# Substitutions in a nanobody directed at a Halioglobus HTH HARE-type domain-containing protein

A helical aspartate, contacted by all three CDR loops of the starting nanobody, marked the site on the target, an HTH HARE-type domain-containing protein from Halioglobus. All structures and binding outcomes here were predictions, unsupported by experimental affinity measurements.

Target sequence: MNHPLLTVTDKVMNMIRSMVCLAMRVAHRRGATSDEIADFLSDWAPDSPGVYHTGLIERALEDLMSEGKVFQAGARWYLAGAVR

Starting nanobody: QVQLVESGGGSVQAGGSLRLSCAASGNTSSIGRMGWFRQGPGKEREGVASINRNSGRTYYTDSVKGRFTISQDNAKNTIYLQMNSLKPEDTAMYFCAGQALPYGGFFFPEDYDYWGRGTQVTVSS

Predicted structure:
């Protein structure tokens, strides 16, 4: 049985994953840490200040990695097949 | 154009404290992030602390966590670095830097667009 809160969470996570991909496209050769992504996105969406905290960004990055869209080297994350 | 001017450097004994200031002038509304870097003798320039000017969020390299505090006074277009429990290893020229949008790393000098001339900090044992 789907709970209304779970449905809202899924939509928020879809949005966050899309925004993380966008943020990483503006990042170049050095990739980004989860804190750097969270900090950038928090400025971009001032009407939703709590949405882009580092924990949700890390969850989104893990999802994107499982989809083959990003990879991690140390603390930094990179777009897979990064052709800019 | 932006100008950054550091002050507050000097000599201090190990264990002591110093407070650095960096006054920004010019088109400061274009600066989204400011930070402190340092360069010690024979070393490459390294990050110290960074602050997001809009949110006030702060970030530190591991070598200074718990000892240094970055802060800002946006009415004066000024950031500060409070340096406590100073060690001889903290001896360096300290630089203020500003990063314009859209995106950059917190502690990569090549991601910062504006730089001050630096202020010397010397910590004697």
């Amino acid at each position: 049985m789907n709970h209304p809160l779970l449905t809202v969470t899924d939509k928020v996570m879809n949005m966050i994953r899309s925004m993380v991909c966008l943020a990483m496209r503006v990042a170049h050769r050095r990739g980004a840490t989860s804190d750097e992504i969270a900090d950038f996105l928090s400025d971009w969406a001032p009407d939703s200040p709590g949405v882009y905290h580092t924990g949700l960004i890390e969850r989104a990055l893990e999802d994107l990695m499982s989809e083959g869209k990003v990879f991690q080297a140390g603390a930094r994350w990179y777009l897979a097949g990064a052709v800019r | 154009q932006v100008q950054l001017v550091e002050s507050g450097g000097g000599s201090v004994q190990a264990g002591g404290s110093l407070r650095l200031s960096c006054a920004a002038s010019g088109n400061t509304s274009s600066i989204g992030r400011m930070g402190w870097f340092r360069q010690g003798p024979g070393k490459e320039r390294e990050g110290v602390a960074s602050i997001n000017r809009n949110s006030g969020r702060t970030y530190y390299t591991d070598s200074v966590k718990g000892r240094f505090t970055i802060s800002q006074d946006n009415a004066k277009n000024t950031i500060y670095l409070q340096m406590n429990s100073l060690k001889p290893e903290d001896t360096a020229m300290y630089f203020c830097a500003g990063q314009a949008l859209p995106y950059g790393g917190f502690f990569f000098p090549e991601d910062y667009d504006y730089w001050g001339r630096g202020t010397q900090v010397t910590v004697s044992s």

Numbering ran sequentially along each chain, without an antibody scheme. Each step made substitutions in the reference, the best nanobody so far.

## Y59S/Y103K/F106L/D111A

Initially, binder Y59 contacted target D35 and D39, Y103 lay against target V26, A27 and F40, F106 covered target D35, E36 and D39, and D111 paired with target R30. Replacing all four was predicted to destabilize the complex severely. No reliable pose emerged, and no single substitution could be blamed.

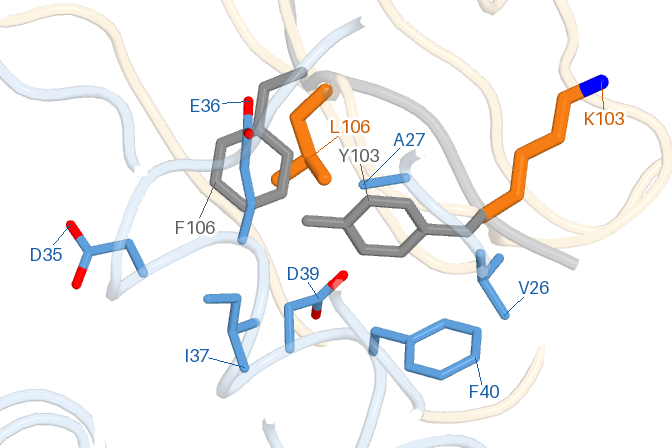
F106L and Y103K near target V26, E36 and F40, with old side chains gray, new ones orange and target residues blue. Dashes in these pictures mark polar contacts in a single prediction; the discussion ignores those that don't recur across predictions.

## N52S/Y59P/F106M/F108Y

Binder N52 hydrogen-bonded to target D39 and D43, Y59 and F106 shared target D35 and D39, and F108 rested on target R30 and R76. Strong destabilization was predicted. The binding mode was uncertain, though proline may have distorted the strand at position 59.

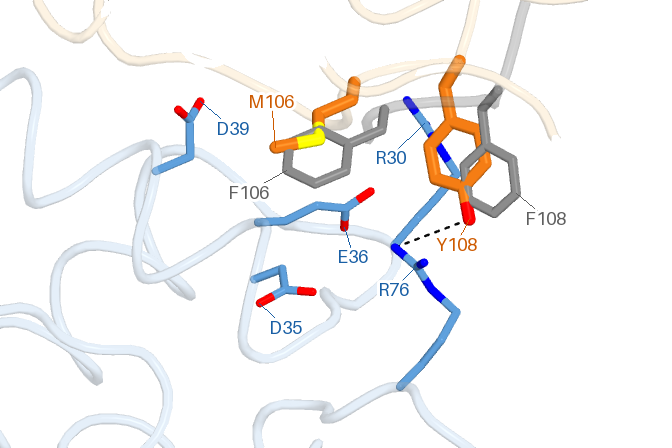
F106M and F108Y near target R30, E36 and R76.

## L101R/Y103S/G104L/G105S

Of these CDR3 residues, only Y103 made substantial contact, with target V26, A27 and F40. The set was predicted to stabilize the complex and became the reference. R101, S103 and S105 touched little or nothing, whereas L104 nestled among target A23, V26, A27, E36, I37 and F40. Burying leucine in this largely nonpolar patch plausibly helped, although that substitution was not isolated.

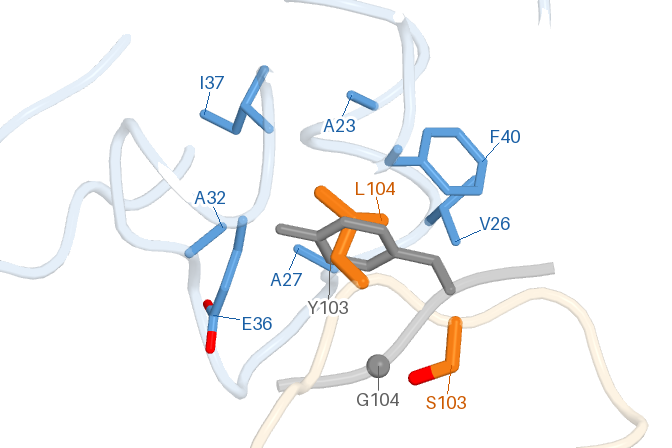
G104L and Y103S near target A23, V26, A27 and F40.

## Y59G/D111E

Binder Y59 lay on target D35 and hydrogen-bonded to D39, while binder D111 formed a salt bridge with target R30. The pair was predicted to destabilize the complex. E111 kept the bridge but G59 lost contact, suggesting that the missing tyrosine mattered.

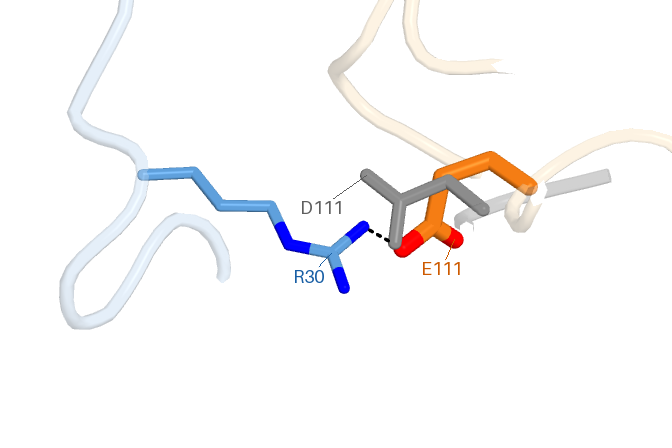
D111E beside target R30.

## S103Y

Binder S103 grazed target V26 and F40. Restoring tyrosine left predicted stability essentially unchanged, and serine stayed. Y103 only brushed target F40, so its earlier removal probably did not explain the gain at that step.

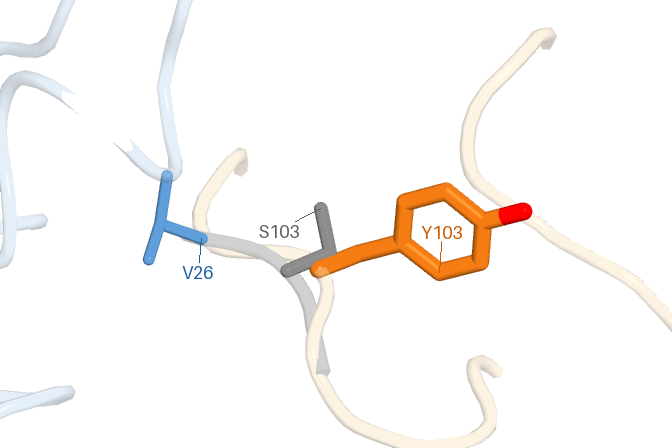
S103Y beside target V26.

## R57Q/P102T

In CDR2, R57 formed a salt bridge with target D39; in CDR3, P102 skimmed target V26. These substitutions were predicted to stabilize the complex and were carried forward. Q57 scarcely reached target D39, T102 lightly touched target V26 and F40, and binder L104 lost target E36 and I37. The contacts did not explain the gain.

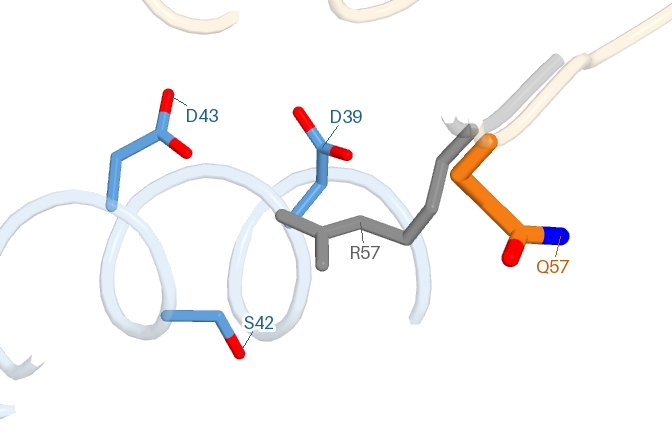
R57Q near target D39, S42 and D43.

## S105G

Binder S105 made marginal contact with target E36. Reverting to glycine was predicted to destabilize the complex. That contact persisted, while packing increased at binder Y59 and L104 and decreased at D111. Glycine may have made the loop too flexible.

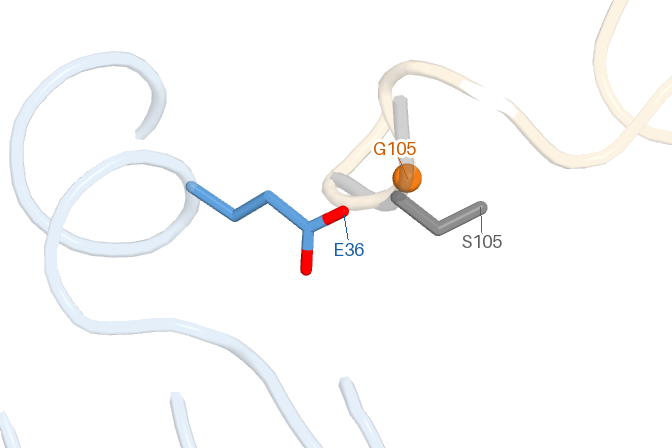
S105G beside target E36.

## N52S/L104F/F106W/D111E

Binder N52 bonded to target D39 and D43, L104 occupied the nonpolar patch, F106 covered the acidic helix, and D111 engaged target R30. The combination was predicted to destabilize the complex greatly. The larger rings may have crowded the interface, but no dependable pose was available to show this.

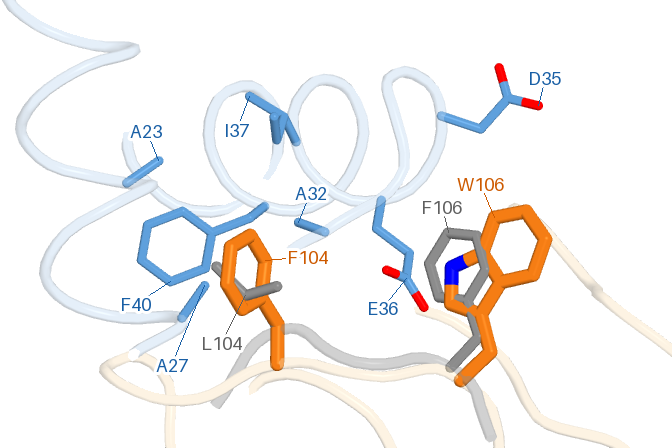
L104F and F106W near target A27, E36 and F40.

## S55L/T102I/L104F/D111N

Binder S55 and T102 made only glancing contacts, L104 met target A23, V26, A27 and F40, and D111 paired with target R30. The prediction was a marked destabilization. L55 reached target S42 and D43, and F104 covered the patch, but N111 disengaged and binder N52 lost its bond to target D43. These polar losses may have outweighed the added packing, even though binder E110 now bridged to target R30.

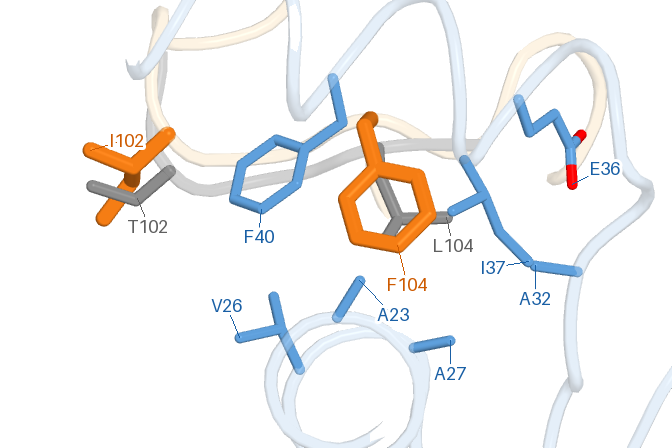
L104F and T102I near target A23, V26 and F40.

## R33K/Y59N/S105T/D111E

R33 in CDR1 and Y59 in CDR2 both held target D39, S105 grazed target E36, and D111 bridged to target R30. Together, the substitutions were predicted to destabilize the complex sharply. K33 and E111 preserved their salt bridges and T105 pressed against target E36, but N59 lost contact, again casting suspicion on removal of the tyrosine.

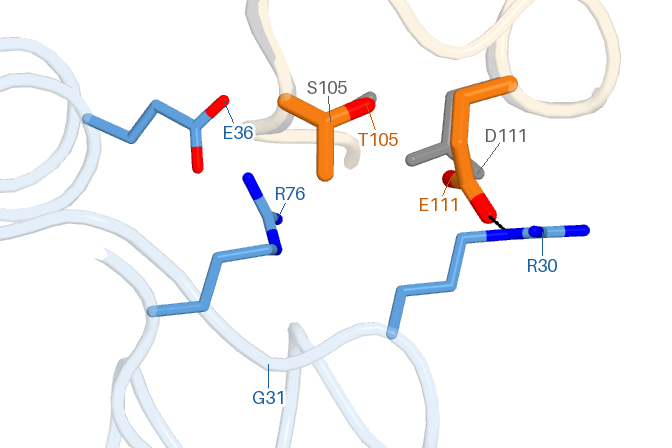
S105T and D111E near target R30 and E36.

## D111L

Binder D111 both lay against target R30 and paired with its charge. Leucine alone was predicted to destabilize the complex severely. L111 still touched the arginine but formed no salt bridge, implying that the negative charge mattered more than packing.

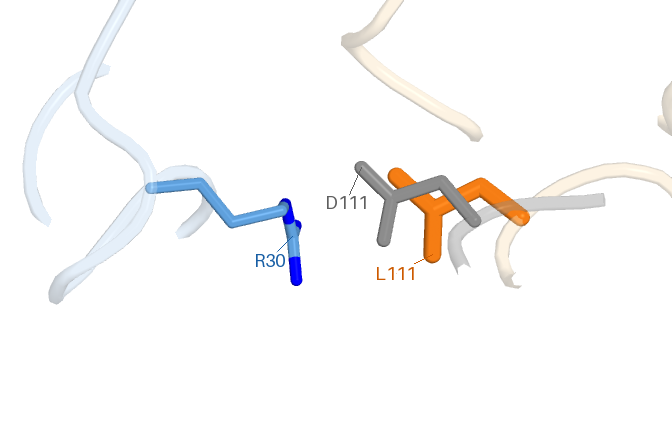
D111L beside target R30.

## Q99R

Q99, at the base of CDR3, had no persistent target contact. Arginine was predicted to stabilize the complex and joined the reference. R99 also stayed clear of the target, but binder Y59 regained target D35, and L104 regained target E36 and I37. An effect on loop shape, or distant attraction to the acidic site, was possible.

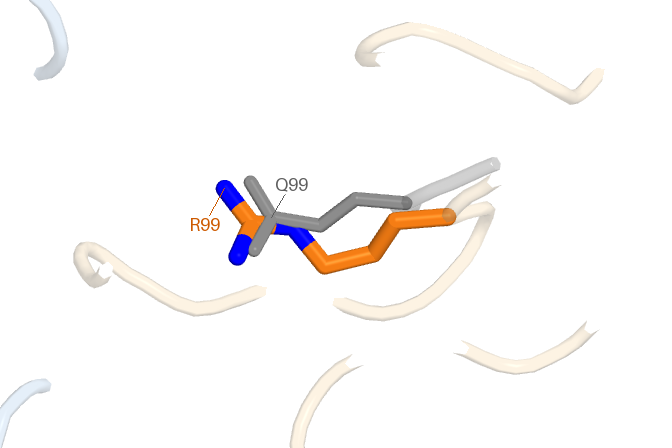
Q99R, with no target residue close enough to draw.

## S103D

Binder S103 now brushed only target F40. With aspartate there, the complex was predicted to be destabilized. D103 made no lasting contact, so the cause was unclear; repulsion from the acidic helix was one possibility.

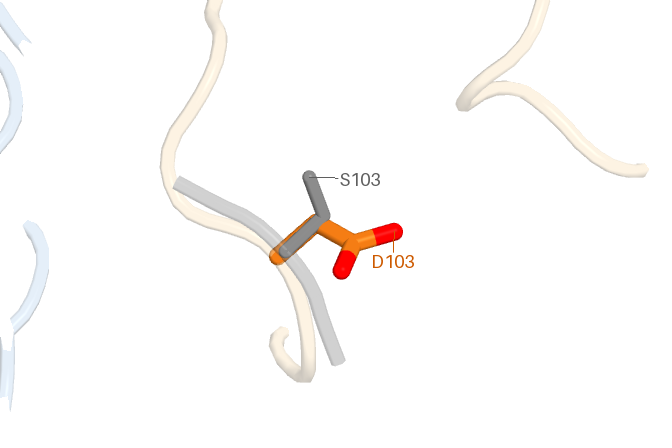
S103D, with no target residue in drawing range.

## Y59N/F106I

Both binder rings lay over target D35 and D39, and F106 also contacted target E36. Their replacement was predicted to destabilize the complex strongly. I106 kept the backbone hydrogen bond to target E36 but lost D35, N59 hardly made contact, and binder N52 released target D39. The rings probably supported the surrounding polar network.

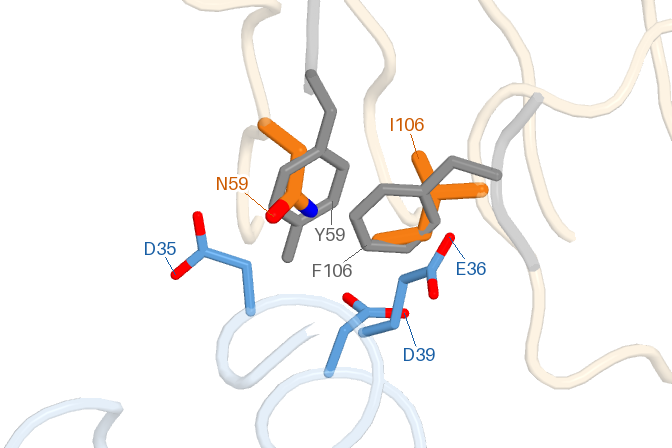
F106I and Y59N near target D35, E36 and D39.

## R33I/Y59S/L104A/S105N

Binder R33 and Y59 engaged target D39, L104 filled the nonpolar patch, and S105 skimmed target E36. A large destabilization was predicted, with no trustworthy pose. Removing a charge partner and nonpolar bulk together may have weakened both parts of the site.

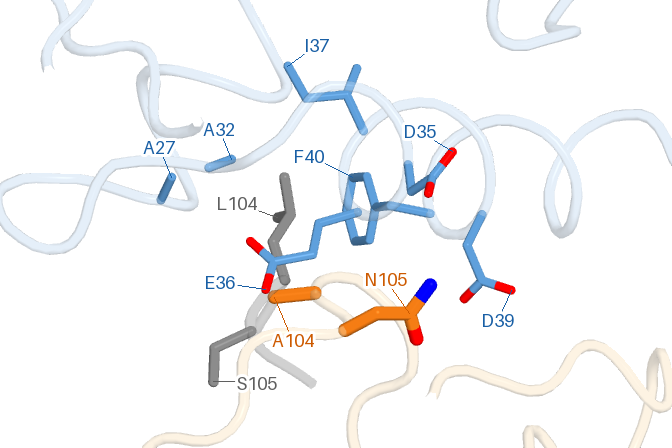
L104A and S105N, overlaid on the earlier design's pose, near target E36, I37 and F40.

## D111K

The carboxylate of binder D111 was paired with target R30. Reversing the charge was predicted to destabilize the complex greatly. Like leucine, K111 kept contact without the salt bridge, supporting a need for an acidic side chain.

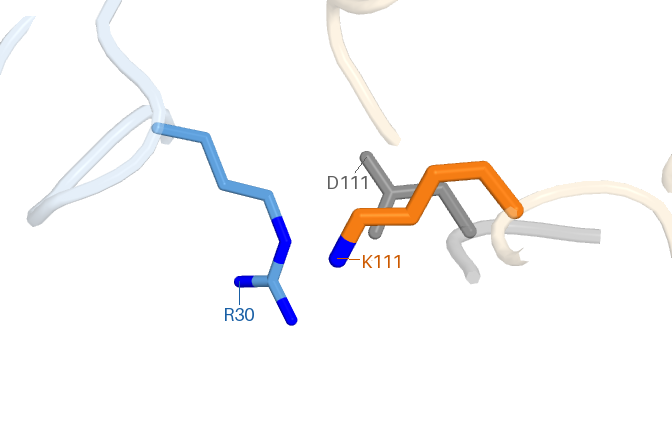
D111K beside target R30.

## S55G/S103H/S105A/F106Y

The three binder serines lightly touched target D39, F40 and E36, respectively, while F106 covered target D35, E36 and D39. This step was predicted to destabilize the complex markedly. Tyrosine's hydroxyl may have fitted poorly, but the uncertain pose left the cause unresolved.

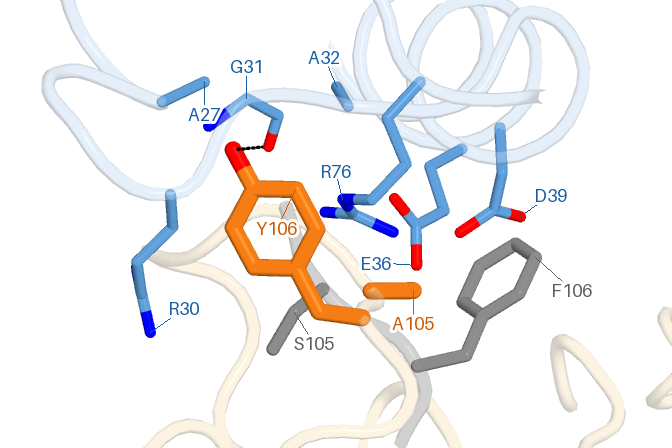
F106Y and S105A near target R30, E36 and D39.

## N52Q/L104I/F106L/D111N

Binder N52 bonded to target D39 and D43, L104 and F106 covered the patch and acidic helix, and D111 held target R30. Severe destabilization of the complex was predicted. I104 and L106 retained much of the packing, but Q52 lost target D39 and N111 barely reached target R30, making the polar losses the likelier cause.

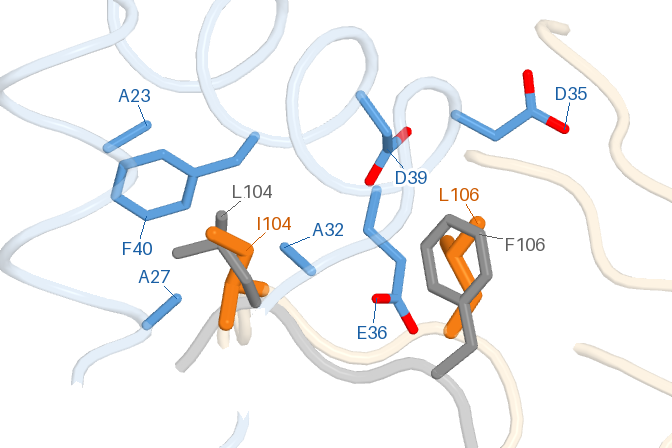
L104I and F106L near target A23, E36, D39 and F40.

## The design carrying R57Q/Q99R/L101R/P102T/Y103S/G104L/G105S

The best design was the reference established by Q99R. Its complex was predicted to be far more stable than the starting one, with a confidently modelled interface.

Final nanobody: QVQLVESGGGSVQAGGSLRLSCAASGNTSSIGRMGWFRQGPGKEREGVASINRNSGQTYYTDSVKGRFTISQDNAKNTIYLQMNSLKPEDTAMYFCAGRARTSLSFFFPEDYDYWGRGTQVTVSS

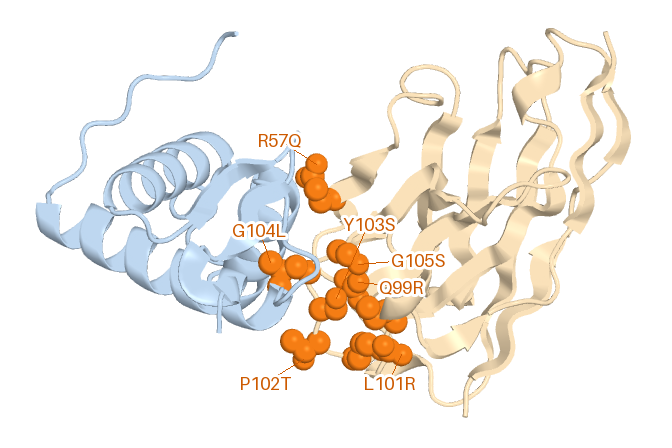
The final complex, with the target pale blue, the binder pale orange and side chains differing from the start as orange spheres.

The predictions favored a binder that engaged three features of the target. Around target D39, they favored positive R33, hydrogen-bonding N52 and aromatic Y59 and F106, the last also making a backbone hydrogen bond with target E36. The nonpolar patch around target A23, V26, I37 and F40 suited leucine at binder position 104, with T102 alongside. Target R30 called for an acid at binder position 111, flanked by F108, which also lay against target R76.

Away from the main contacts, the predictions preferred arginine to glutamine at binder position 99, serine to aspartate at 103, and serine to glycine at 105. The clearest change to avoid was removing the negative charge at 111. Every variant replacing binder R33, N52, Y59, L104 or F106 was also disfavored, although those replacements were only tried in combinations.